# Fitting an antibody to a strand-and-loop patch on an N-acetyltransferase

This site mixes greasy strand residues with acidic loops, an arginine and two histidines. The chemical problem is to cover the nonpolar surface without stranding charged or polar groups away from water. The target is an N-acetyltransferase from Micrococcales, possibly a single domain of it, and the binder is an antibody Fv. All structures and binding effects here are computer predictions, not measurements.

Target: MSTDTTGVQISNHAAESRYVATLDGHPVGTAAYERSDGSITFTHTVVDPGVEGHGVGSTLIRYALDDAREQHLAVVPQCEFVAALIEDHPEYKALTA

Starting antibody: VH: QVQLKQSGAELMKPGASVKISCKATGYTFTDSAIEWVKQRPGHGLEWIGEIWLPLGFTNYNEKFKGKATLTADTSSNTAYMQLSSLTSEDSAVYYCARLRLKLKKDKLKIEMDFWGQGTSVTVSS VL: DIQLTQSPASLSASVGETVTITCRASGNIKSYLAWYQQKQGKSPQLLVYNANTLMDGVPSRFSGSGSGTQYSLKINSLQPEDFGNYYCQHFYHSSYTFGGGTKLELK

Computed backbone of the complex, before any changes:
Amino acid sequence: MSTDTTGVQISNHAAESRYVATLDGHPVGTAAYERSDGSITFTHTVVDPGVEGHGVGSTLIRYALDDAREQHLAVVPQCEFVAALIEDHPEYKALTA
Amino acid sequence: QVQLKQSGAELMKPGASVKISCKATGYTFTDSAIEWVKQRPGHGLEWIGEIWLPLGFTNYNEKFKGKATLTADTSSNTAYMQLSSLTSEDSAVYYCARLRLKLKKDKLKIEMDFWGQGTSVTVSS
Amino acid sequence: DIQLTQSPASLSASVGETVTITCRASGNIKSYLAWYQQKQGKSPQLLVYNANTLMDGVPSRFSGSGSGTQYSLKINSLQPEDFGNYYCQHFYHSSYTFGGGTKLELK
């Protein structure tokens, strides 16, 4: 679990195939994924409109990408938000095939 | 103006199921949560659960898991609660309410600000 | 789950008196607490959220206070329209439990 911008905490809810960002126990963002052998495809990223503009989405996705790197997974950024974040952060480019 | 209009009173037999609706107008339905609350005479208010529409979550009071099922139809701006296997303990007024959150100065503002008029469910003994 | 113990369960008071209703949480709820008024036959109405923030349109004779595990709703100069039931509710954990309620009766 990581706390970064605005005290947001992030965890992988593997049973539901999503990373979840919480603030004080409230879910405020999700990054849904599909797992294949050796890879993870990020399909949708949603941030609650009440917390937009506070870096929740980028914090959530960076956590998820760091976690995928730790697991040695190839990343398929089907979600536009994830793809854009990778473009802005070259350290994640090596994760994409 | 925000309104939550609930479906009308229900008279039910034990063992049946009932589905209560909560139609939202006056705001963007998918930007908030819908909470459900039970009130029996003499028992105060009990939180049943929520459907959190921005993220697609449902969250239930453990006491109501298996009893209540929360759904929504975003095309009609309507939330639903189904109660199954009805008993006399389920006789109550049921409310829906809107919950919004907003991040301000590193703290969440959490407002359960608009409530429906309530739906009376009576389960015959 | 965090439980809320609300006291007193009932209270009789005269117009013009000041009354205080308390809500004690079984764990720290970080001021994520709301107060509601419910008049007979009506839906609850939100009075206070985040422990001490008054909703627009709520008379200034109402005030909320507290932090951690101890919270209060104070009604100064009680008016006839203030009778009814009062509930606290928390929002810190995923289960948003209510206090048991306080019935406020005017003498």
């Amino acid at each position: 679990m990581s706390t970064d911008t605005t005290g947001v905490q992030i965890s992988n809810h593997a049973a539901e195939s999503r990373y979840v960002a919480t603030l004080d126990g409230h879910p405020v963002g999700t990054a849904a994924y599909e797992r294949s052998d050796g890879s993870i495809t990020f399909t949708h990223t949603v941030v609650d409109p009440g917390v937009e503009g506070h870096g929740v989405g980028s914090t959530l996705i960076r956590y998820a990408l760091d976690d995928a790197r730790e697991q040695h997974l190839a990343v398929v950024p089907q979600c536009e938000f994830v793809a854009a974040l990778i473009e802005d952060h070259p350290e994640y480019k090596a994760l994409t095939a | 103006q925000v309104q939550l209009k609930q479906s009308g009173a229900e008279l039910m037999k034990p063992g049946a199921s009932v589905k209560i609706s909560c139609k939202a107008t006056g705001y963007t339905f998918t930007d908030s949560a819908i909470e459900w609350v039970k009130q029996r005479p003499g028992h105060g208010l009990e939180w049943i659960g929520e459907i959190w529409l921005p993220l697609g979550f449902t969250n239930y009071n453990e006491k109501f898991k298996g009893k209540a099922t929360l759904t929504a139809d975003t095309s009609s701006n309507t939330a639903y609660m189904q109660l199954s296997s009805l008993t006399s303990e389920d006789s109550a007024v049921y409310y829906c309410a809107r919950l919004r959150l907003k991040l301000k100065k590193d703290k969440l503002k959490i407002e359960m600000d608009f409530w429906g008029q309530g739906t009376s469910v009576t389960v015959s003994s | 789950d965090i439980q809320l113990t609300q006291s007193p369960a009932s209270l009789s008071a005269s117009v013009g008196e000041t009354v205080t209703i308390t809500c004690r949480a079984s764990g720290n709820i970080k001021s994520y607490l709301a107060w509601y008024q419910q008049k007979q036959g009506k839906s609850p109405q939100l009075l206070v959220y985040n422990a001490n923030t008054l909703m627009d349109g709520v008379p200034s004779r109402f005030s909320g206070s507290g932090s951690g595990t101890q919270y209060s709703l104070k009604i100064n100069s009680l008016q006839p329209e203030d009778f009814g039931n009062y509930y606290c509710q928390h929002f810190y954990h995923s289960s948003y439990t209510f206090g048991g309620g306080t019935k406020l009766e005017l003498k």

Numbering is sequential along each chain. Antibody residues are marked heavy or light, and all others belong to the target.

In the starting model, heavy CDR2 covers the target's Pro27 to Thr30 stretch and its neighbors. Heavy CDR3 reaches Leu23, His26 and the loop from Asp48 to His54, while the light chain meets Asp24 and His26. Each variant is built on and compared with the incumbent, the best design so far.

## Isoleucine in place of heavy Leu103, tyrosine in place of heavy Asp106, phenylalanine in place of light Tyr32

This combination is predicted to be severely damaging, and it yields no reliable pose. In the incumbent, heavy Leu103 nestles against the target's Leu23, Val51 and His54, light Tyr32 hydrogen-bonds to Asp24, and heavy Asp106 has no lasting contact. Removing the tyrosine hydroxyl could matter, but no single change can be blamed.

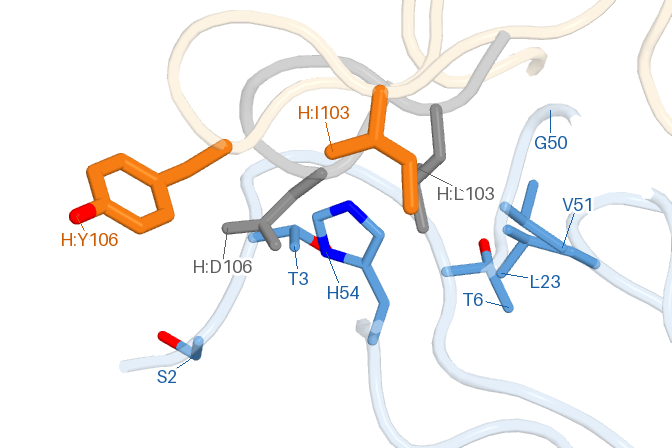
Isoleucine and tyrosine in place of heavy Leu103 and Asp106, shown with target Leu23, Val51 and His54, with old side chains gray, new ones orange and the target blue. These views use one predicted model apiece and draw its polar contacts as dashes; the discussion ignores those that don't recur across predictions.

## Leucine in place of light Phe91

The change is predicted to be tolerated, and the starting design stays. Light position 91 hydrogen-bonds to the target's His26 through its backbone, which leucine does too, so the ring seems dispensable.

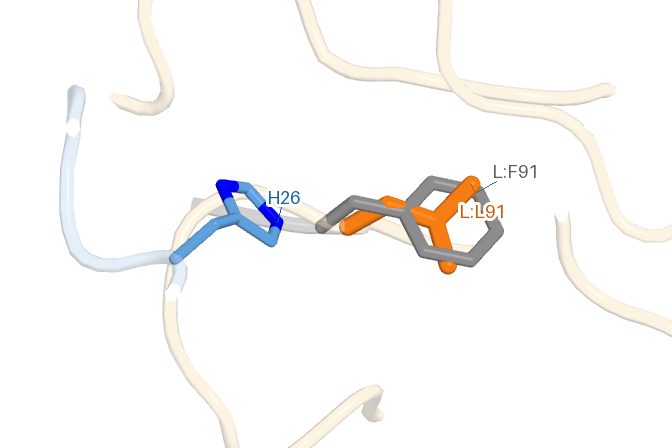
Leucine in place of light Phe91, with target His26.

## Tyrosine in place of heavy Leu55, arginine in place of heavy Lys102, tyrosine in place of light Lys30

The calculation strongly disfavors this variant and cannot place it dependably. Heavy Leu55 normally rests on the target's Pro27, Val28, Gly29 and Val46, heavy Lys102 grazes Gly50, and light Lys30 forms a salt bridge with Asp24. Without a trustworthy pose, the cause stays open.

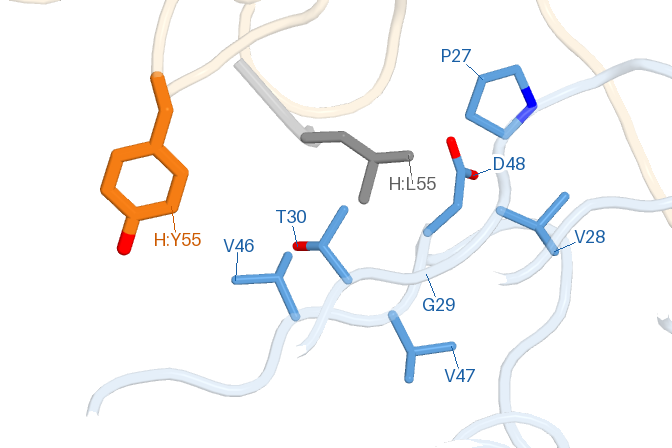
Tyrosine in place of heavy Leu55, overlaid on the earlier pose, with target Pro27 to Thr30 and Val46.

## Asparagine in place of heavy Trp52, glutamine in place of heavy Leu101, threonine in place of light Tyr92

These changes are predicted to weaken binding sharply, and the pose is uncertain. In the incumbent, heavy Trp52 hydrogen-bonds to the target's Asp48, heavy Leu101 leans on that same residue, and light Tyr92 covers Asp24. All three replacements are polar, so lost nonpolar coverage is a plausible shared cause.

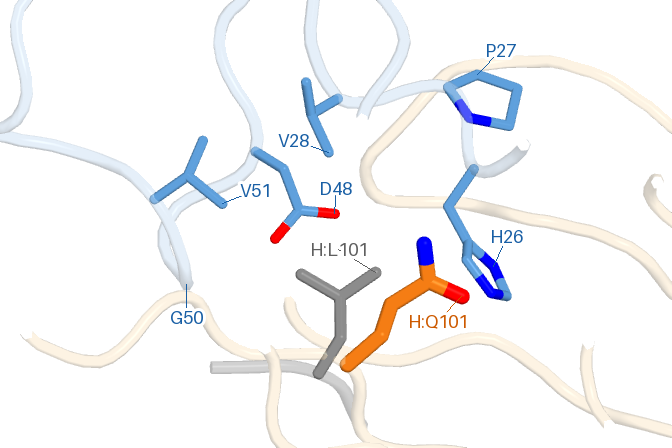
Glutamine in place of heavy Leu101, overlaid on the earlier pose, with target His26, Val28 and Asp48.

## Tyrosine in place of heavy Phe57

Predicted binding is essentially unchanged, so phenylalanine remains. It touches the target's Arg18, Val20, Pro27 and Thr30, whereas tyrosine keeps only Pro27. Heavy Leu101 picks up Val28, which may compensate.

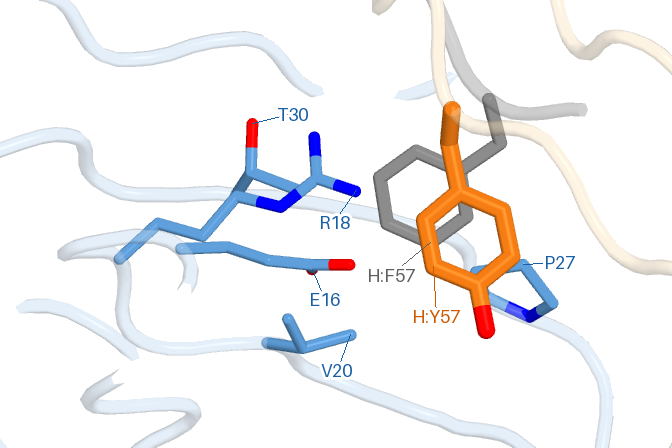
Tyrosine in place of heavy Phe57, with target Arg18, Val20, Pro27 and Thr30.

## Leucine in place of heavy Phe57, isoleucine in place of heavy Leu101, phenylalanine in place of heavy Leu108

The trio is heavily disfavored by the calculation, and no credible pose emerges. It reshapes three packing residues at once, including heavy Leu108, which sits against the target's Leu23 and His26. Every replacement is hydrophobic, suggesting that shape matters as well as greasiness.

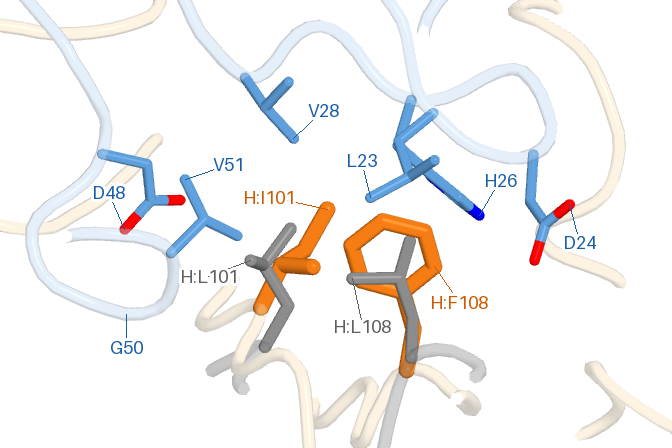
Phenylalanine and isoleucine in place of heavy Leu108 and Leu101, with target Leu23, His26 and Asp48.

## Phenylalanine in place of heavy Leu101, glycine in place of light Lys30, arginine in place of light Tyr32

This variant is predicted to weaken binding greatly. Heavy Phe101 keeps the target's Asp48 and adds Val28, while light Arg32 trades tyrosine's hydrogen bond to Asp24 for a salt bridge, replacing the one lost with light Lys30. However, heavy Pro54 leaves Pro49, and heavy Leu55 leaves Pro27 and Gly29. Local gains may be coming at the expense of heavy CDR2's fit.

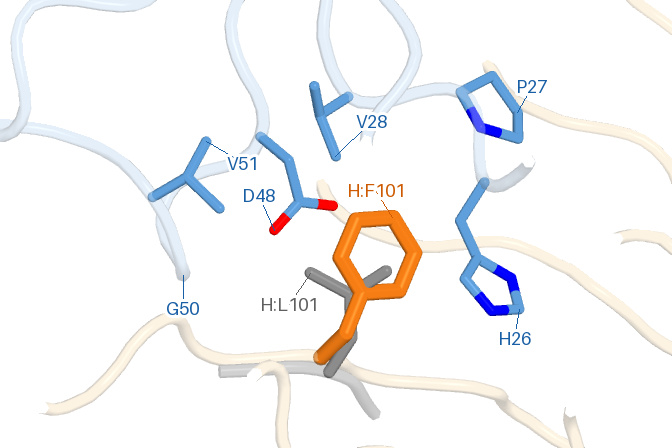
Phenylalanine in place of heavy Leu101, with target Val28 and Asp48.

## Glutamate in place of heavy Phe57, tyrosine in place of heavy Leu101, glutamine in place of light Tyr96

The set is predicted to be very damaging. Heavy Tyr101 gains a hydrogen bond and packing with the target's His26, and light His93 gains a backbone bond to Asp24. But light Gln96 only brushes the histidine that tyrosine held, and heavy Glu57 scarcely reaches Arg18 or Val20. Heavy Pro54 and Leu55 lose the same contacts as before. Both variants put a ring at heavy 101, which makes it a suspect, though neither isolates it.

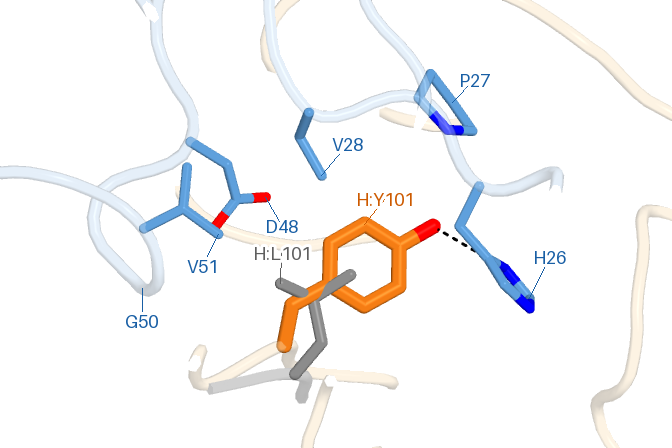
Tyrosine in place of heavy Leu101, with target His26 and Asp48.

## Phenylalanine in place of light Tyr92

The calculation is indifferent, and tyrosine stays. Either ring lies against the target's Asp24, so this hydroxyl appears to add little.

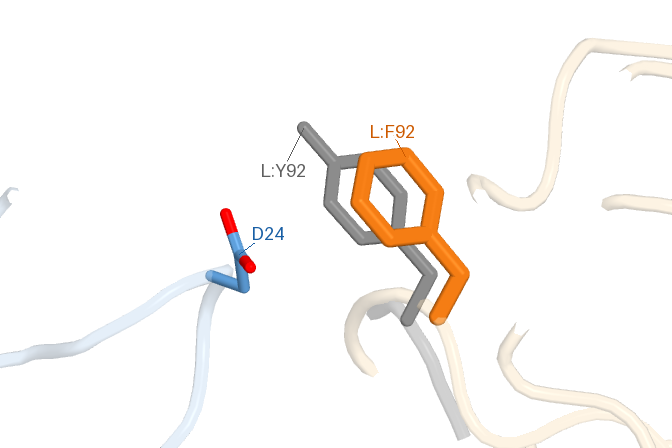
Phenylalanine in place of light Tyr92, with target Asp24.

## Serine in place of heavy Asp106

This change is predicted to be neutral and is not kept. Neither residue holds on to the target, consistent with the charge making little difference.

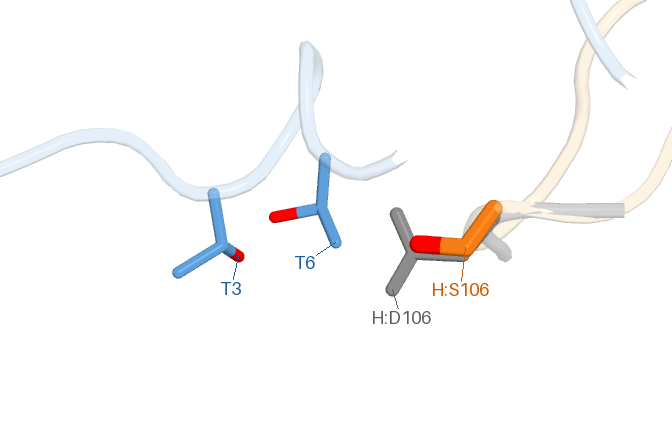
Serine in place of heavy Asp106, with target Thr3 and Thr6.

## Phenylalanine in place of heavy Pro54, leucine in place of heavy Phe57, leucine in place of heavy Lys102

Together these are predicted to weaken binding. Heavy Phe54 keeps the target's Pro49 and exchanges Asp48 for Val46 and Val47. Heavy Leu57 loses Val20, and heavy Leu102 settles against Gly50. The contacts do not clearly explain the decline.

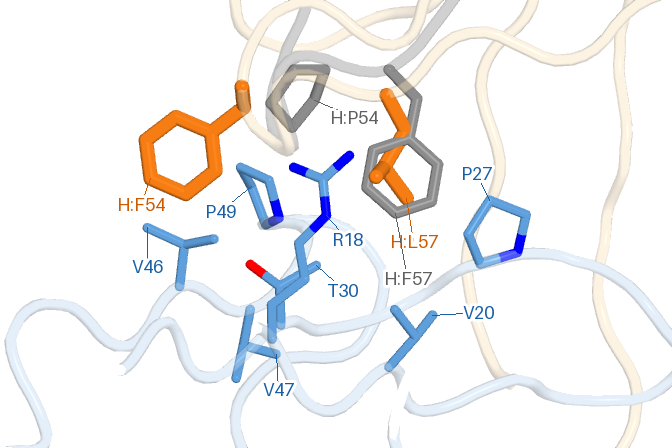
Leucine and phenylalanine in place of heavy Phe57 and Pro54, with target Val20, Val46, Val47 and Pro49.

## Tryptophan in place of heavy Phe57, alanine in place of heavy Ile110, threonine in place of light Phe91

The calculation disfavors this variant, leaving the starting design as incumbent. Heavy Trp57 gives up the target's Val20 and Thr30. Heavy Ala110 hardly reaches His26, although heavy Leu101 now touches it and light Thr91 preserves the backbone bond. Heavy Pro54 and Leu55 slip again, this time without a ring at heavy 101. Thinner packing across the site is a reasonable explanation.

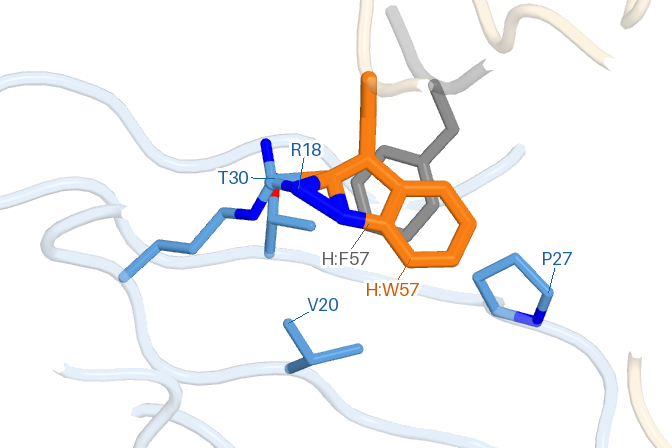
Tryptophan in place of heavy Phe57, with target Arg18, Val20, Pro27 and Thr30.

## Arginine in place of heavy Pro54

This change is predicted to be advantageous, and the variant becomes the incumbent. Arginine packs against the target's Val46, where proline touched Asp48 and Pro49. Two backbone hydrogen bonds appear elsewhere, from heavy Leu55 to Arg18 and from heavy Leu103 to His54. The arginine makes no salt bridge in this model, so the benefit may come from letting the loops settle differently.

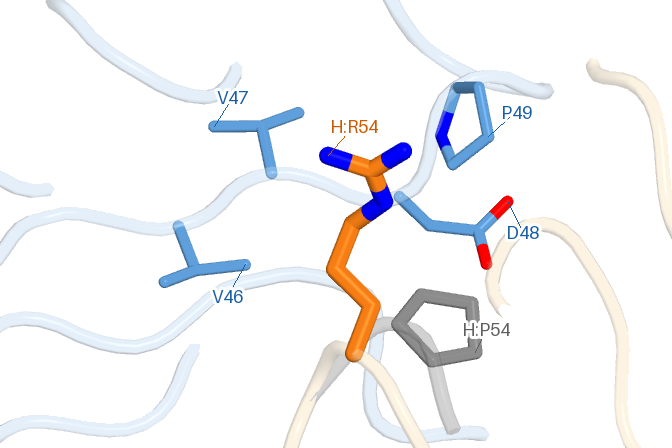
Arginine in place of heavy Pro54, with target Val46 to Pro49.

## Phenylalanine in place of heavy Leu55, isoleucine in place of heavy Leu103, threonine in place of light Lys30

All three together are predicted to be tolerated, but the incumbent holds. Heavy Phe55 extends its packing to the target's Thr30 and Asp48, and heavy Trp52 gains Pro27. Heavy Ile103 retains leucine's packing but drops the backbone bond to His54. The light Lys30 salt bridge disappears, and heavy Leu108 leaves His26. Gains may offset losses, but neither that bridge nor leucine specifically at heavy 103 looks essential here.

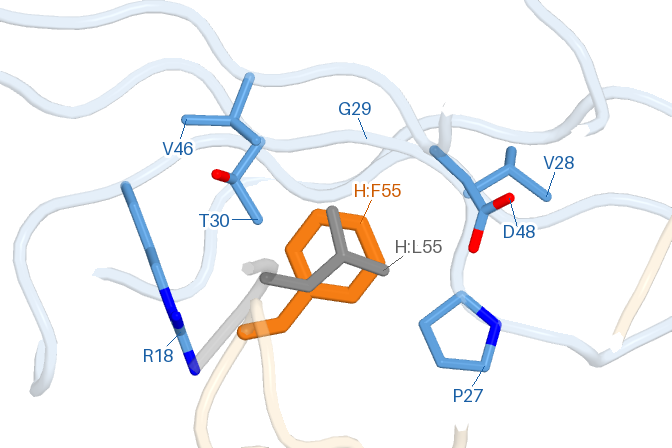
Phenylalanine in place of heavy Leu55, with target Pro27 to Thr30, Val46 and Asp48.

## Tyrosine in place of heavy Trp52, glutamate in place of heavy Phe57, valine in place of heavy Ile110

This combination is predicted to strengthen binding and takes over as incumbent. Heavy Trp52 only skims the target's Asp48 in the previous incumbent, whereas tyrosine hydrogen-bonds to His26 and rests on Pro27. Heavy Glu57 forms a salt bridge with Arg18 while still covering Val20, Pro27 and Thr30, and heavy Val110 keeps His26. Heavy Arg54 now reaches Pro49 and pairs with Glu52, and heavy Lys102 closes on Gly50.

Better polar pairing with preserved packing probably helps, though credit cannot be divided. The same glutamate barely engages in the earlier variant carrying it, so its value seems to depend on its surroundings.

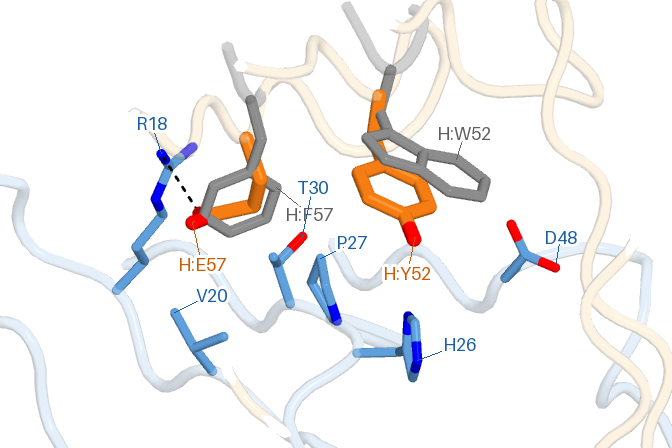
Glutamate and tyrosine in place of heavy Phe57 and Trp52, with target Arg18, Val20, His26 and Pro27.

## Glycine in place of light His93

Predicted binding stays about level, and histidine is retained. The hydrogen bond to the target's Asp24 joins two backbones, so glycine can make it too. Heavy Arg54 loses its bridge to Glu52 with no evident cost.

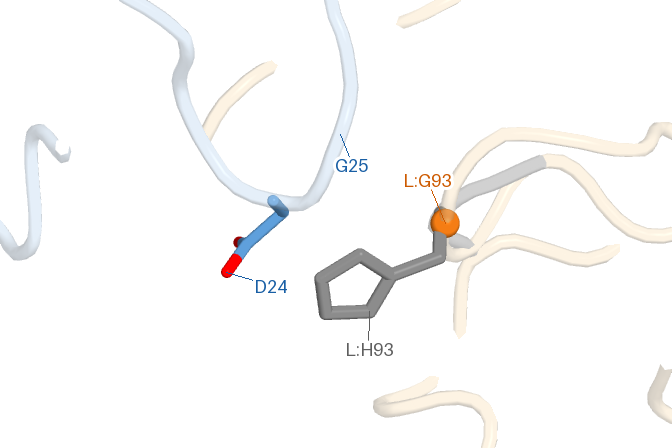
Glycine in place of light His93, with target Asp24 and Gly25.

## Aspartate in place of heavy Leu103

This single change is predicted to be severely damaging and is rejected. Aspartate keeps the backbone bond to the target's Gly50 and still touches Val51 and His54, but loses Leu23 and the hydrogen bond to His54. The heavy Arg54 bridge and heavy Lys102 packing also go. Since the tolerated isoleucine variant lacks that His54 bond too, the likelier problem is a carboxylate in a largely nonpolar pocket.

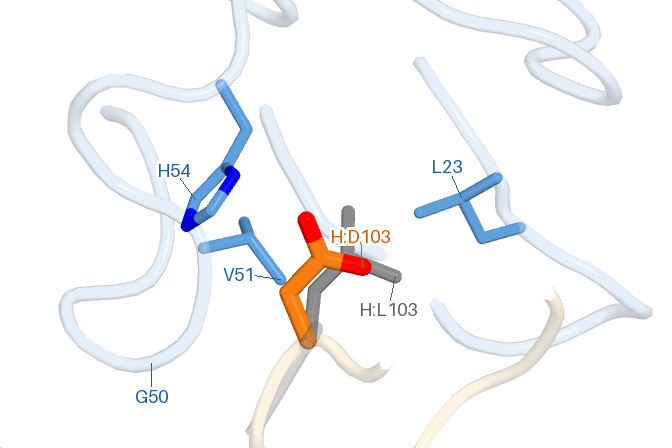
Aspartate in place of heavy Leu103, with target Leu23, Gly50, Val51 and His54.

## What this target wants from a binder

The best design carries heavy Tyr52, Arg54, Glu57 and Val110 with the original light chain. The calculation favors it strongly over the start and models its interface with confidence.

Final antibody: VH: QVQLKQSGAELMKPGASVKISCKATGYTFTDSAIEWVKQRPGHGLEWIGEIYLRLGETNYNEKFKGKATLTADTSSNTAYMQLSSLTSEDSAVYYCARLRLKLKKDKLKVEMDFWGQGTSVTVSS VL: DIQLTQSPASLSASVGETVTITCRASGNIKSYLAWYQQKQGKSPQLLVYNANTLMDGVPSRFSGSGSGTQYSLKINSLQPEDFGNYYCQHFYHSSYTFGGGTKLELK

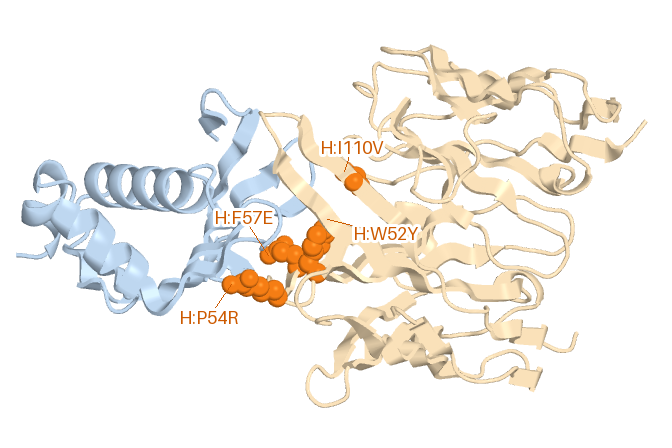
The final complex, with the target pale blue, the antibody pale orange and the changed side chains as orange spheres.

The predictions favor nonpolar anchors: leucine or possibly isoleucine at heavy 103 against the target's Leu23 and Val51, and leucine or possibly phenylalanine at heavy 55 across Pro27 to Thr30 and Val46. Around the target's His26, the favored design combines hydrogen-bonding tyrosines at heavy 52 and light 96 with aliphatic residues at heavy 101, 108 and 110. At Asp24, it uses light Tyr32 and a ring at light 92.

Arginine at heavy 54 is the one change favored on its own, while glutamate at heavy 57, facing the target's Arg18, is favored only as part of a set. Light 91 and 93 bond through their backbones and, like heavy 106, show some latitude.

The clearest thing to avoid is an acidic side chain at heavy 103. The predictions also counsel caution with replacing heavy Leu101, stripping side-chain contacts from the target's His26, or gaining contacts while heavy CDR2 loses its seat, though that evidence comes from combined changes.